# Reshaping a nanobody against the LacT PRD domain

The target was the PRD domain of the transcription antiterminator LacT from Lacticaseibacillus casei.

Target sequence: NIPIDVVTTTYEIIDVAQKQYRLKVLDYIYITLSDHIYEAYKRYQAGTYQETMVPDFHIQYPAEYAVAKQALQIIATNLGVQFPQSEIKNLALHFINASGEDDGE

Starting nanobody, numbered sequentially along the chain: EVQLLESGGGEVQPGGSLRLSCAASGFTISSYNMSWYRQAPGKQREWVSVIFINGRTAYAESVKGRFTISRDNAKNTLYLQMSSLRAEDTAVYYCAKWSLGGTSDFDYWGQGTLVTVKP

Backbone model:
Amino acid sequence: NIPIDVVTTTYEIIDVAQKQYRLKVLDYIYITLSDHIYEAYKRYQAGTYQETMVPDFHIQYPAEYAVAKQALQIIATNLGVQFPQSEIKNLALHFINASGEDDGE
Amino acid sequence: EVQLLESGGGEVQPGGSLRLSCAASGFTISSYNMSWYRQAPGKQREWVSVIFINGRTAYAESVKGRFTISRDNAKNTLYLQMSSLRAEDTAVYYCAKWSLGGTSDFDYWGQGTLVTVKP
């Protein structure tokens, strides 16, 4: 069970993506992003959080990276956890994966 | 059990071509971002290429225009077509499955396949 504050945080992030950045996203992102945020939260609190080996795609996917940067701030405000900056890469992948749009190949 | 089995490595002259394969079992490759990494002797593993769930691709700058990632979903197999090979491409090449929802950046399962580009 995912805590309600994680669920509402996830919905706020997706709302930013859709309204501020006009990203069209597939519905499964609600599940994958909330699962990710909750798992990341648990690992961070337990001291088992690990640095990602996913490369930086901000040049190719600038909107998704901008959303991910805001997501870190929203997570910090709502959940009280400051994930490392490398987490931007993981969060952006959720939006890259869930794109409902062909937006510049 | 998730398994990734790389093949197709070997020795090649500069300017030559090789096609690497990664046979996947225990999961459906079209449901994940699938990637190639490589590790030269004495160096850290570096990212080479990714094919995203939606079919889009991205490449490390050092391989753009020379390498092509693809997948055959019916065969559950990932490919890396390498051309215009250089000595700097000598490495063990690894297939990787990226995580969708965890904090780890990917599942790393392959043993690798050695590509040697002769001087």
């Amino acid at each position: 069970n995912i805590p309600i504050d994680v669920v509402t945080t996830t919905y706020e992030i997706i709302d930013v993506a859709q309204k501020q950045y006009r990203l069209k996203v597939l519905d499964y992102i609600y599940i994958t992003l909330s699962d990710h945020i909750y798992e990341a939260y648990k690992r961070y609190q337990a001291g088992t959080y690990q640095e990602t080996m996913v490369p930086d795609f901000h040049i190719q996917y600038p909107a998704e990276y901008a959303v991910a940067k805001q997501a870190l701030q929203i997570i910090a405000t709502n959940l009280g956890v400051q994930f490392p900056q490398s987490e931007i890469k993981n969060l952006a992948l959720h939006f890259i994966n869930a794109s409902g749009e062909d937006d510049g190949e | 059990e998730v398994q990734l089995l790389e093949s197709g490595g070997g020795e090649v002259q500069p300017g030559g071509s090789l096609r690497l394969s990664c046979a996947a079992s225990g999961f459906t490759i079209s449901s994940y971002n699938m990637s190639w990494y490589r590790q030269a002797p004495g160096k850290q593993r570096e990212w080479v290429s990714v094919i995203f769930i939606n079919g889009r691709t991205a490449y490390a700058e050092s391989v753009k225009g020379r390498f092509t990632i693809s997948r055959d979903n019916a065969k559950n197999t990932l490919y890396l077509q390498m051309s215009s090979l250089r000595a700097e491409d000598t490495a063990v090449y690894y297939c990787a499955k990226w995580s969708l929802g965890g904090t780890s950046d990917f599942d790393y399962w392959g043993q690798g396949t050695l590509v040697t580009v002769k001087p």

Nothing was measured in a lab; all structures and effects on binding are a model's predictions.

## 1. I53F, G102F and S104Y

In the binder's CDR2 loop, I53 rested against target N97. In CDR3, the G102 backbone hydrogen-bonded to target H36, and S104 grazed target R43. Bottom line on these swaps: improved predicted binding, making this variant the incumbent, the design to build on.

F53 lay against target Y28 and N97, F102 brushed target H36, and Y104 skimmed target V54 and N90. Binder R56 gained a salt bridge to target E64. The rings may have filled space better, but this variant alone could not apportion credit.

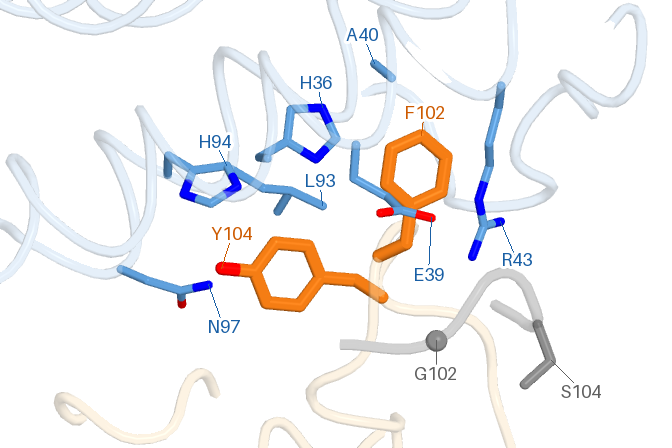
S104Y and G102F, with old side chains in gray laid onto the new pose, new ones in orange, and target residues including H36, R43 and H94 in blue. Dashes in these pictures mark polar contacts in a single prediction; the text follows the consensus of the predictions, so the two can differ.

## 2. F102N and T103S

Binder F102 and T103 had only light contact, with target H36 and V54 respectively. The pair was predicted to be unfavorable for binding.

N102 grazed target T32, D35, H36 and E39, and S103 brushed target H36 and R43. The binder shifted and lost its salt bridge to target E64, which may have contributed.

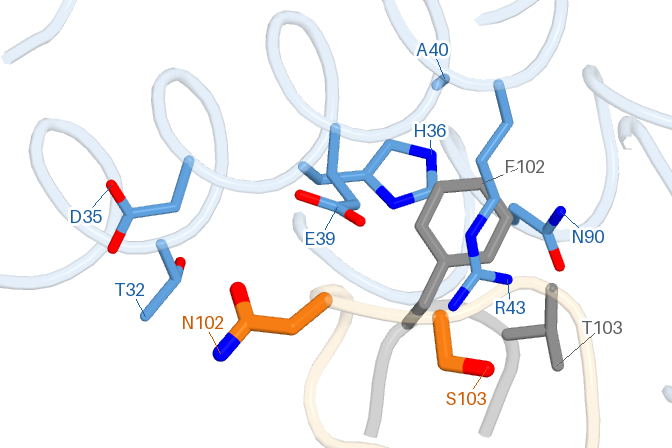
F102N and T103S near target D35, H36, E39 and R43.

## 3. F102N and Y104F

Binder F102 skimmed target H36, while Y104 just reached target V54 and N90. Introducing both swaps brought a decline in predicted binding.

N102 met target D35 and hydrogen-bonded through its backbone to target H36. F104 nestled among target H36, V54, N90, L93 and H94. Lost hydrogen bonds from binder N54, R56 and T57 may have outweighed those gains.

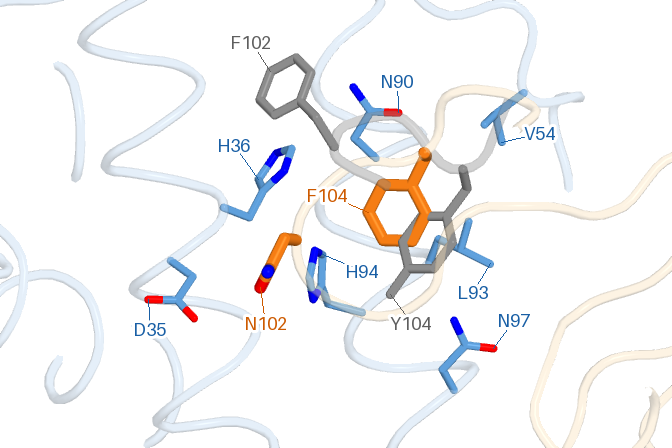
Y104F and F102N with target D35, H36, L93 and H94.

## 4. F102N

Here only the binder ring brushing target H36 was replaced. Bottom line on F102N: poorer modelled binding.

N102 settled against target D35 and E39, its backbone bonding to target H36, and the pose shifted. Asparagine alone was enough to hurt, suggesting that this position preferred a large hydrophobic side chain.

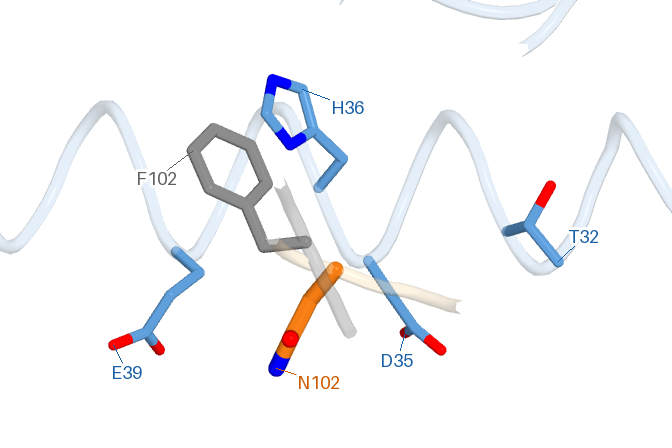
F102N beside target T32, D35, H36 and E39, with the old binder laid onto the new pose.

## 5. F102Q

Glutamine, a longer amide, replaced binder F102 at the edge of target H36. F102Q was computed to be unfavorable for binding.

In a shifted pose, Q102 only grazed target T52, V54 and N90. Extra reach apparently could not substitute for the phenyl ring.

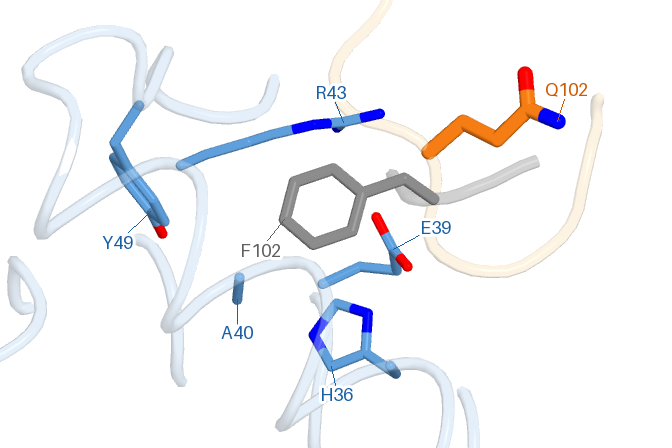
F102Q with target H36, E39, A40, R43 and Y49.

## 6. F102G, T103S and Y104L

This binder stretch had made glancing contacts with target H36, V54 and N90. Introducing the trio produced a large decline in predicted binding.

The G102 backbone bonded to target H36 and H94, S103 skimmed target D35, E39 and R43, and L104 leaned on target V54 and L93. Removing both rings and adding glycine may have left CDR3 too flexible.

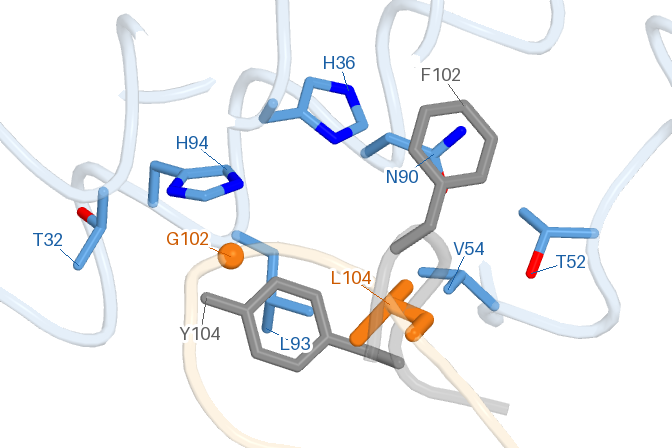
Y104L and F102G near target H36, V54, L93 and H94.

## 7. V50M, F52L and F106L

Binder V50 sat against target F57, F52 spanned target F57, Y61, L93, I96 and N97, and F106 brushed target P55. Bottom line on this set: poorer predicted binding.

The pose moved. M50 kept target F57 and L106 found target M53, but L52 retained only target L93 and I96. Losing aromatic contact with target F57 and Y61 was a plausible cause, though F52L was not isolated.

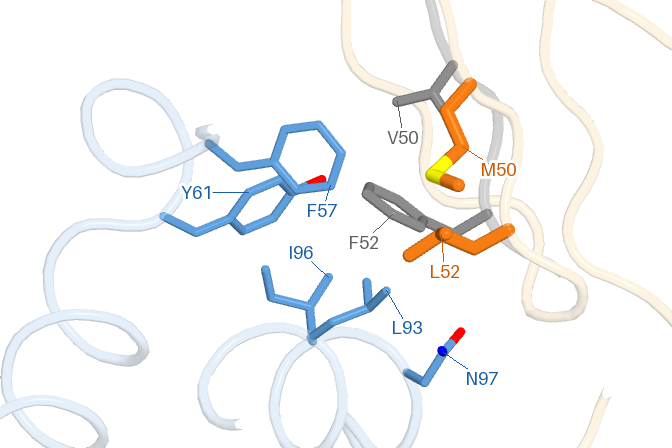
F52L and V50M with target F57, Y61, L93 and I96.

## 8. Y104L

Binder Y104 lay at the fringe of target V54 and N90. Y104L was unfavorable for binding in the model.

L104 made slight contact with target R43 and N90, while binder R56 lost its salt bridge to target D103. A branched side chain may have supported the loop less well than tyrosine's flat ring.

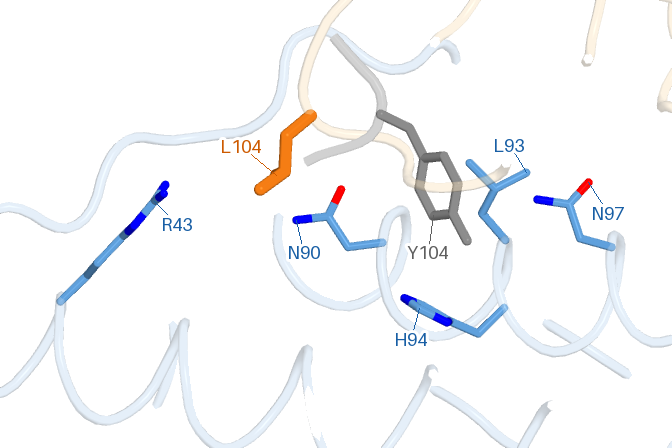
Y104L near target R43, N90, L93 and H94.

## 9. N54I and R56H

Binder N54 hydrogen-bonded to the target backbone at I96 and N97. Binder R56 also bonded to target I96, lay along target Y61 and S99, and formed salt bridges with target E64 and D103. Introducing these swaps gave a steep decline in computed binding.

The pose shifted, with I54 merely grazing target I96, N97 and S99, and H56 hydrogen-bonding to target Y61 and D103. Either swap could have hurt: isoleucine's side chain cannot hydrogen-bond, and histidine is shorter than arginine and mostly uncharged.

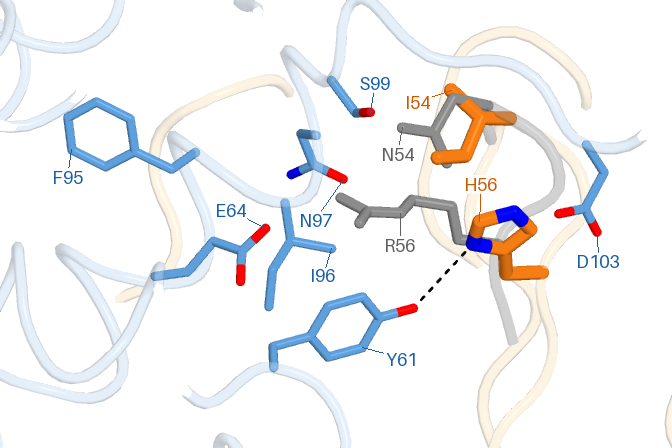
R56H and N54I with target Y61, E64, I96, N97 and D103.

## 10. W98L

Binder W98 covered target V54, P55, F57 and L93. Bottom line on W98L: predicted binding essentially unaffected, so the incumbent kept tryptophan.

L98 scarcely reached target V54, but binder L100 settled onto target L93 and H94, perhaps compensating for the missing ring.

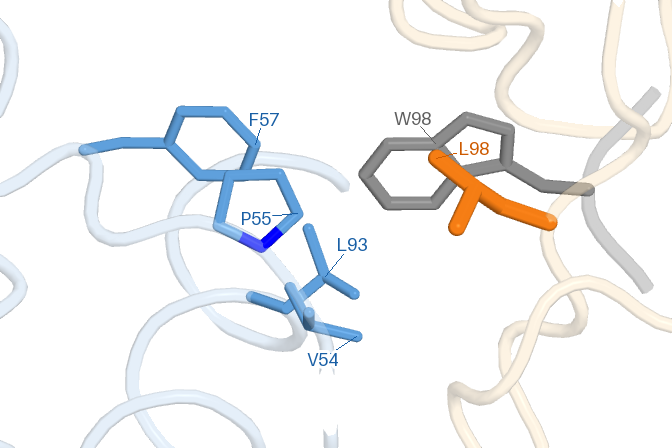
W98L beside target V54, P55, F57 and L93.

## 11. F102G and Y104L

Binder F102 had skimmed target H36, and Y104 had brushed target V54 and N90. The pair was predicted to be strongly unfavorable for binding.

G102 sat loosely by target T32, D35, H36 and E39. L104 met target H36 and N90, its backbone bonding to target R43. With binder T103 unchanged, this suggested that losing both rings was enough to explain variant 6.

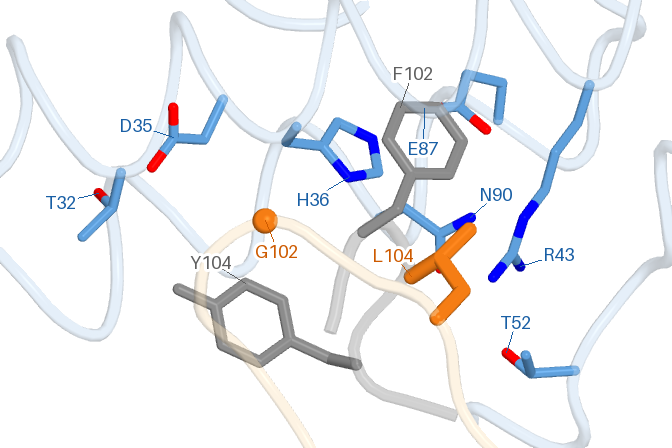
Y104L and F102G near target H36, R43 and N90, with the old binder laid onto the new pose.

## 12. F102G

Binder F102, in light contact with target H36, reverted to the starting glycine. Introducing F102G led to a decline in modelled binding.

G102 recovered its backbone hydrogen bond to target H36, apparently too little to replace the ring. This reversal pointed to G102F as a contributor to the first variant's gain.

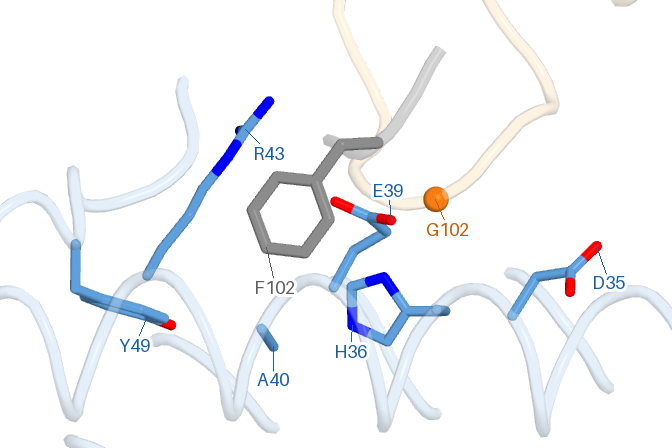
F102G with target H36, E39, A40, R43 and Y49.

## 13. F102H and Y104H

Histidines replaced the binder rings that grazed target H36, V54 and N90. Bottom line on the double swap: poorer predicted binding.

H102 rested on target D35 and H104 hydrogen-bonded to target R43, but the binder moved and lost its salt bridge to target E64. Smaller, more polar rings seemed inadequate, at least together.

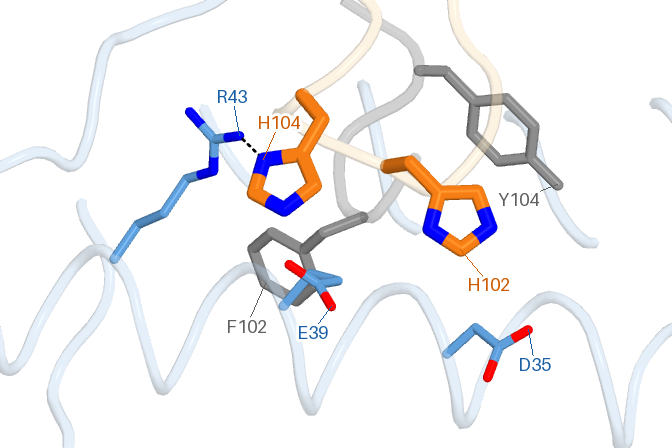
Y104H and F102H near target D35, E39 and R43, with the old binder laid onto the new pose.

## 14. D105N

Binder D105 had no consistent target partner in the incumbent. D105N was neutral for predicted binding and was not kept.

N105 hydrogen-bonded to target T52 and the target M53 backbone, while binder F53 left target Y28. The negative charge appeared dispensable in this setting.

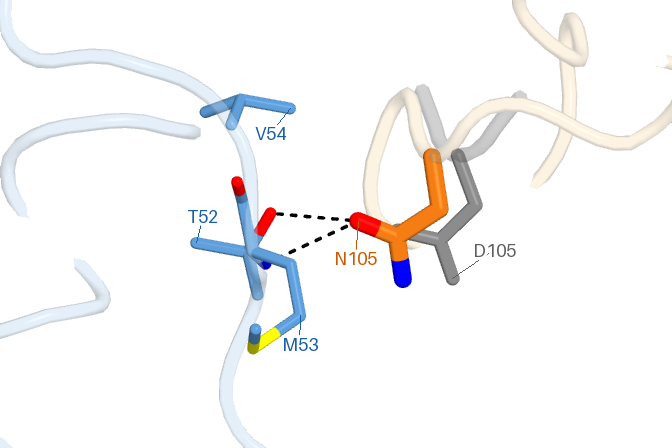
D105N beside target T52, M53 and V54.

## 15. A58S and Y104I

Binder A58 leaned on target F57, and Y104 skimmed target V54 and N90. Introducing both brought a decline in computed binding.

S58 kept target F57 and hydrogen-bonded to target Q60, while I104 lodged against target H36, N90 and H94. The pose shifted, and losing the salt bridge to target E64 may have helped outweigh these additions.

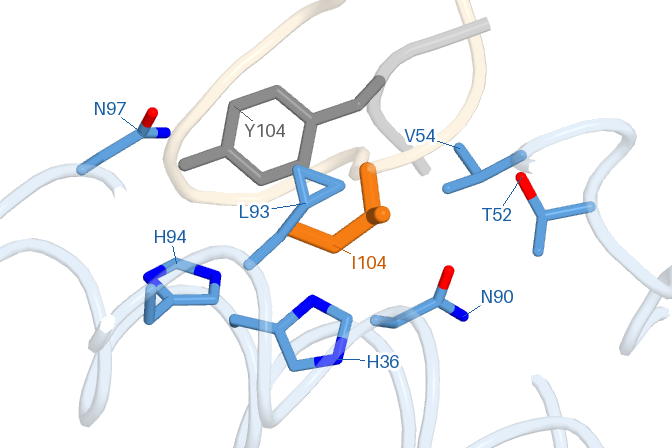
Y104I with target H36, V54, N90 and H94.

## 16. T103S and F106A

Binder T103 just reached target V54, and F106 grazed target P55. Bottom line on this pair: improved predicted binding, and a new incumbent.

S103 lay against target T52 and bonded to it through its own backbone, while A106 had no lasting contact. Binder D105 gained hydrogen bonds to target T52 and the target M53 backbone. Trimming bulk may have let CDR3 settle closer, though neither swap was tested alone.

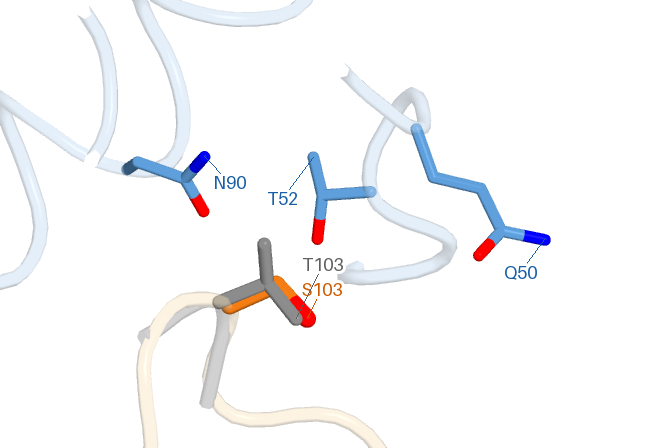
T103S near target Q50, T52 and N90.

## 17. F53S

Binder F53 rested against target N97. F53S was predicted to be favorable for binding and was kept.

S53 hydrogen-bonded to target N97, although binder S103 lost its hold on target T52. A small hydroxyl probably suited the target's amide better than a phenyl ring did.

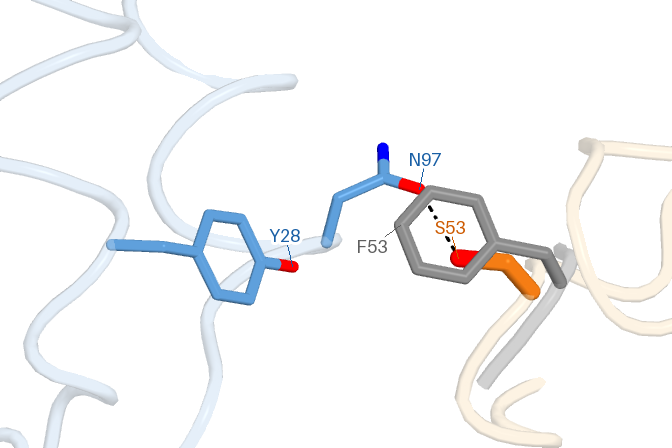
F53S with target Y28 and N97.

## The resulting design

Variant 17 was the best overall, carrying I53S, G102F, T103S, S104Y and F106A. Its predicted binding was far better than the starting design's, with moderate confidence in the modelled interface.

Final sequence: EVQLLESGGGEVQPGGSLRLSCAASGFTISSYNMSWYRQAPGKQREWVSVIFSNGRTAYAESVKGRFTISRDNAKNTLYLQMSSLRAEDTAVYYCAKWSLGFSYDADYWGQGTLVTVKP

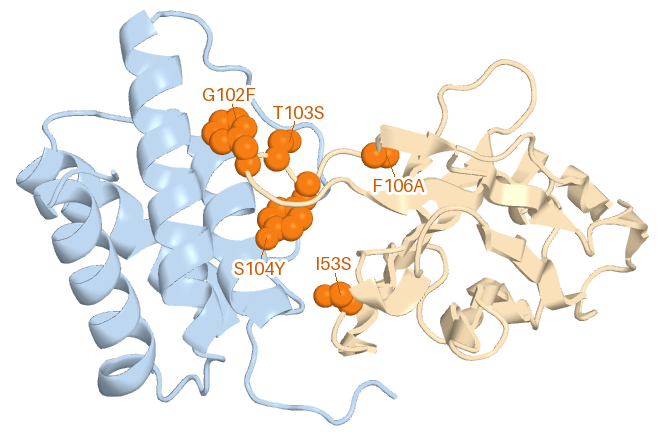
The whole final complex, with the target in pale blue, the binder in pale orange and side chains changed from the start as orange spheres.

## What this target wants from a binder

The predictions favored a hydrophobic core, with binder W47, V50, F52, A58 and W98 gathered around target F57, and F52 extending to target Y61, L93 and I96. Within it, binder position 98 tolerated leucine. Beside that core they favored polar side chains: binder N33 and S53 bonding to target N97, binder N54 bonding to the target backbone, and a long, positive binder R56 reaching target E64.

In CDR3, the predictions favored phenylalanine at 102 and tyrosine at 104. Their contacts looked slight at first, but in the final model F102 lay among target H36, E39, A40, R43 and Y49, and Y104 against target L93 and H94. Small residues at binder 103 and 106 helped as a pair, alongside a hydrogen-bonding residue at 105 facing target T52 to V54.

The predictions argued against replacing either of those rings, especially both with glycine and leucine, and against changing binder N54 and R56 together. Shrinking binder F52 was also suspect. New local contacts often accompanied poorer predicted binding, so each swap is best judged across the whole interface.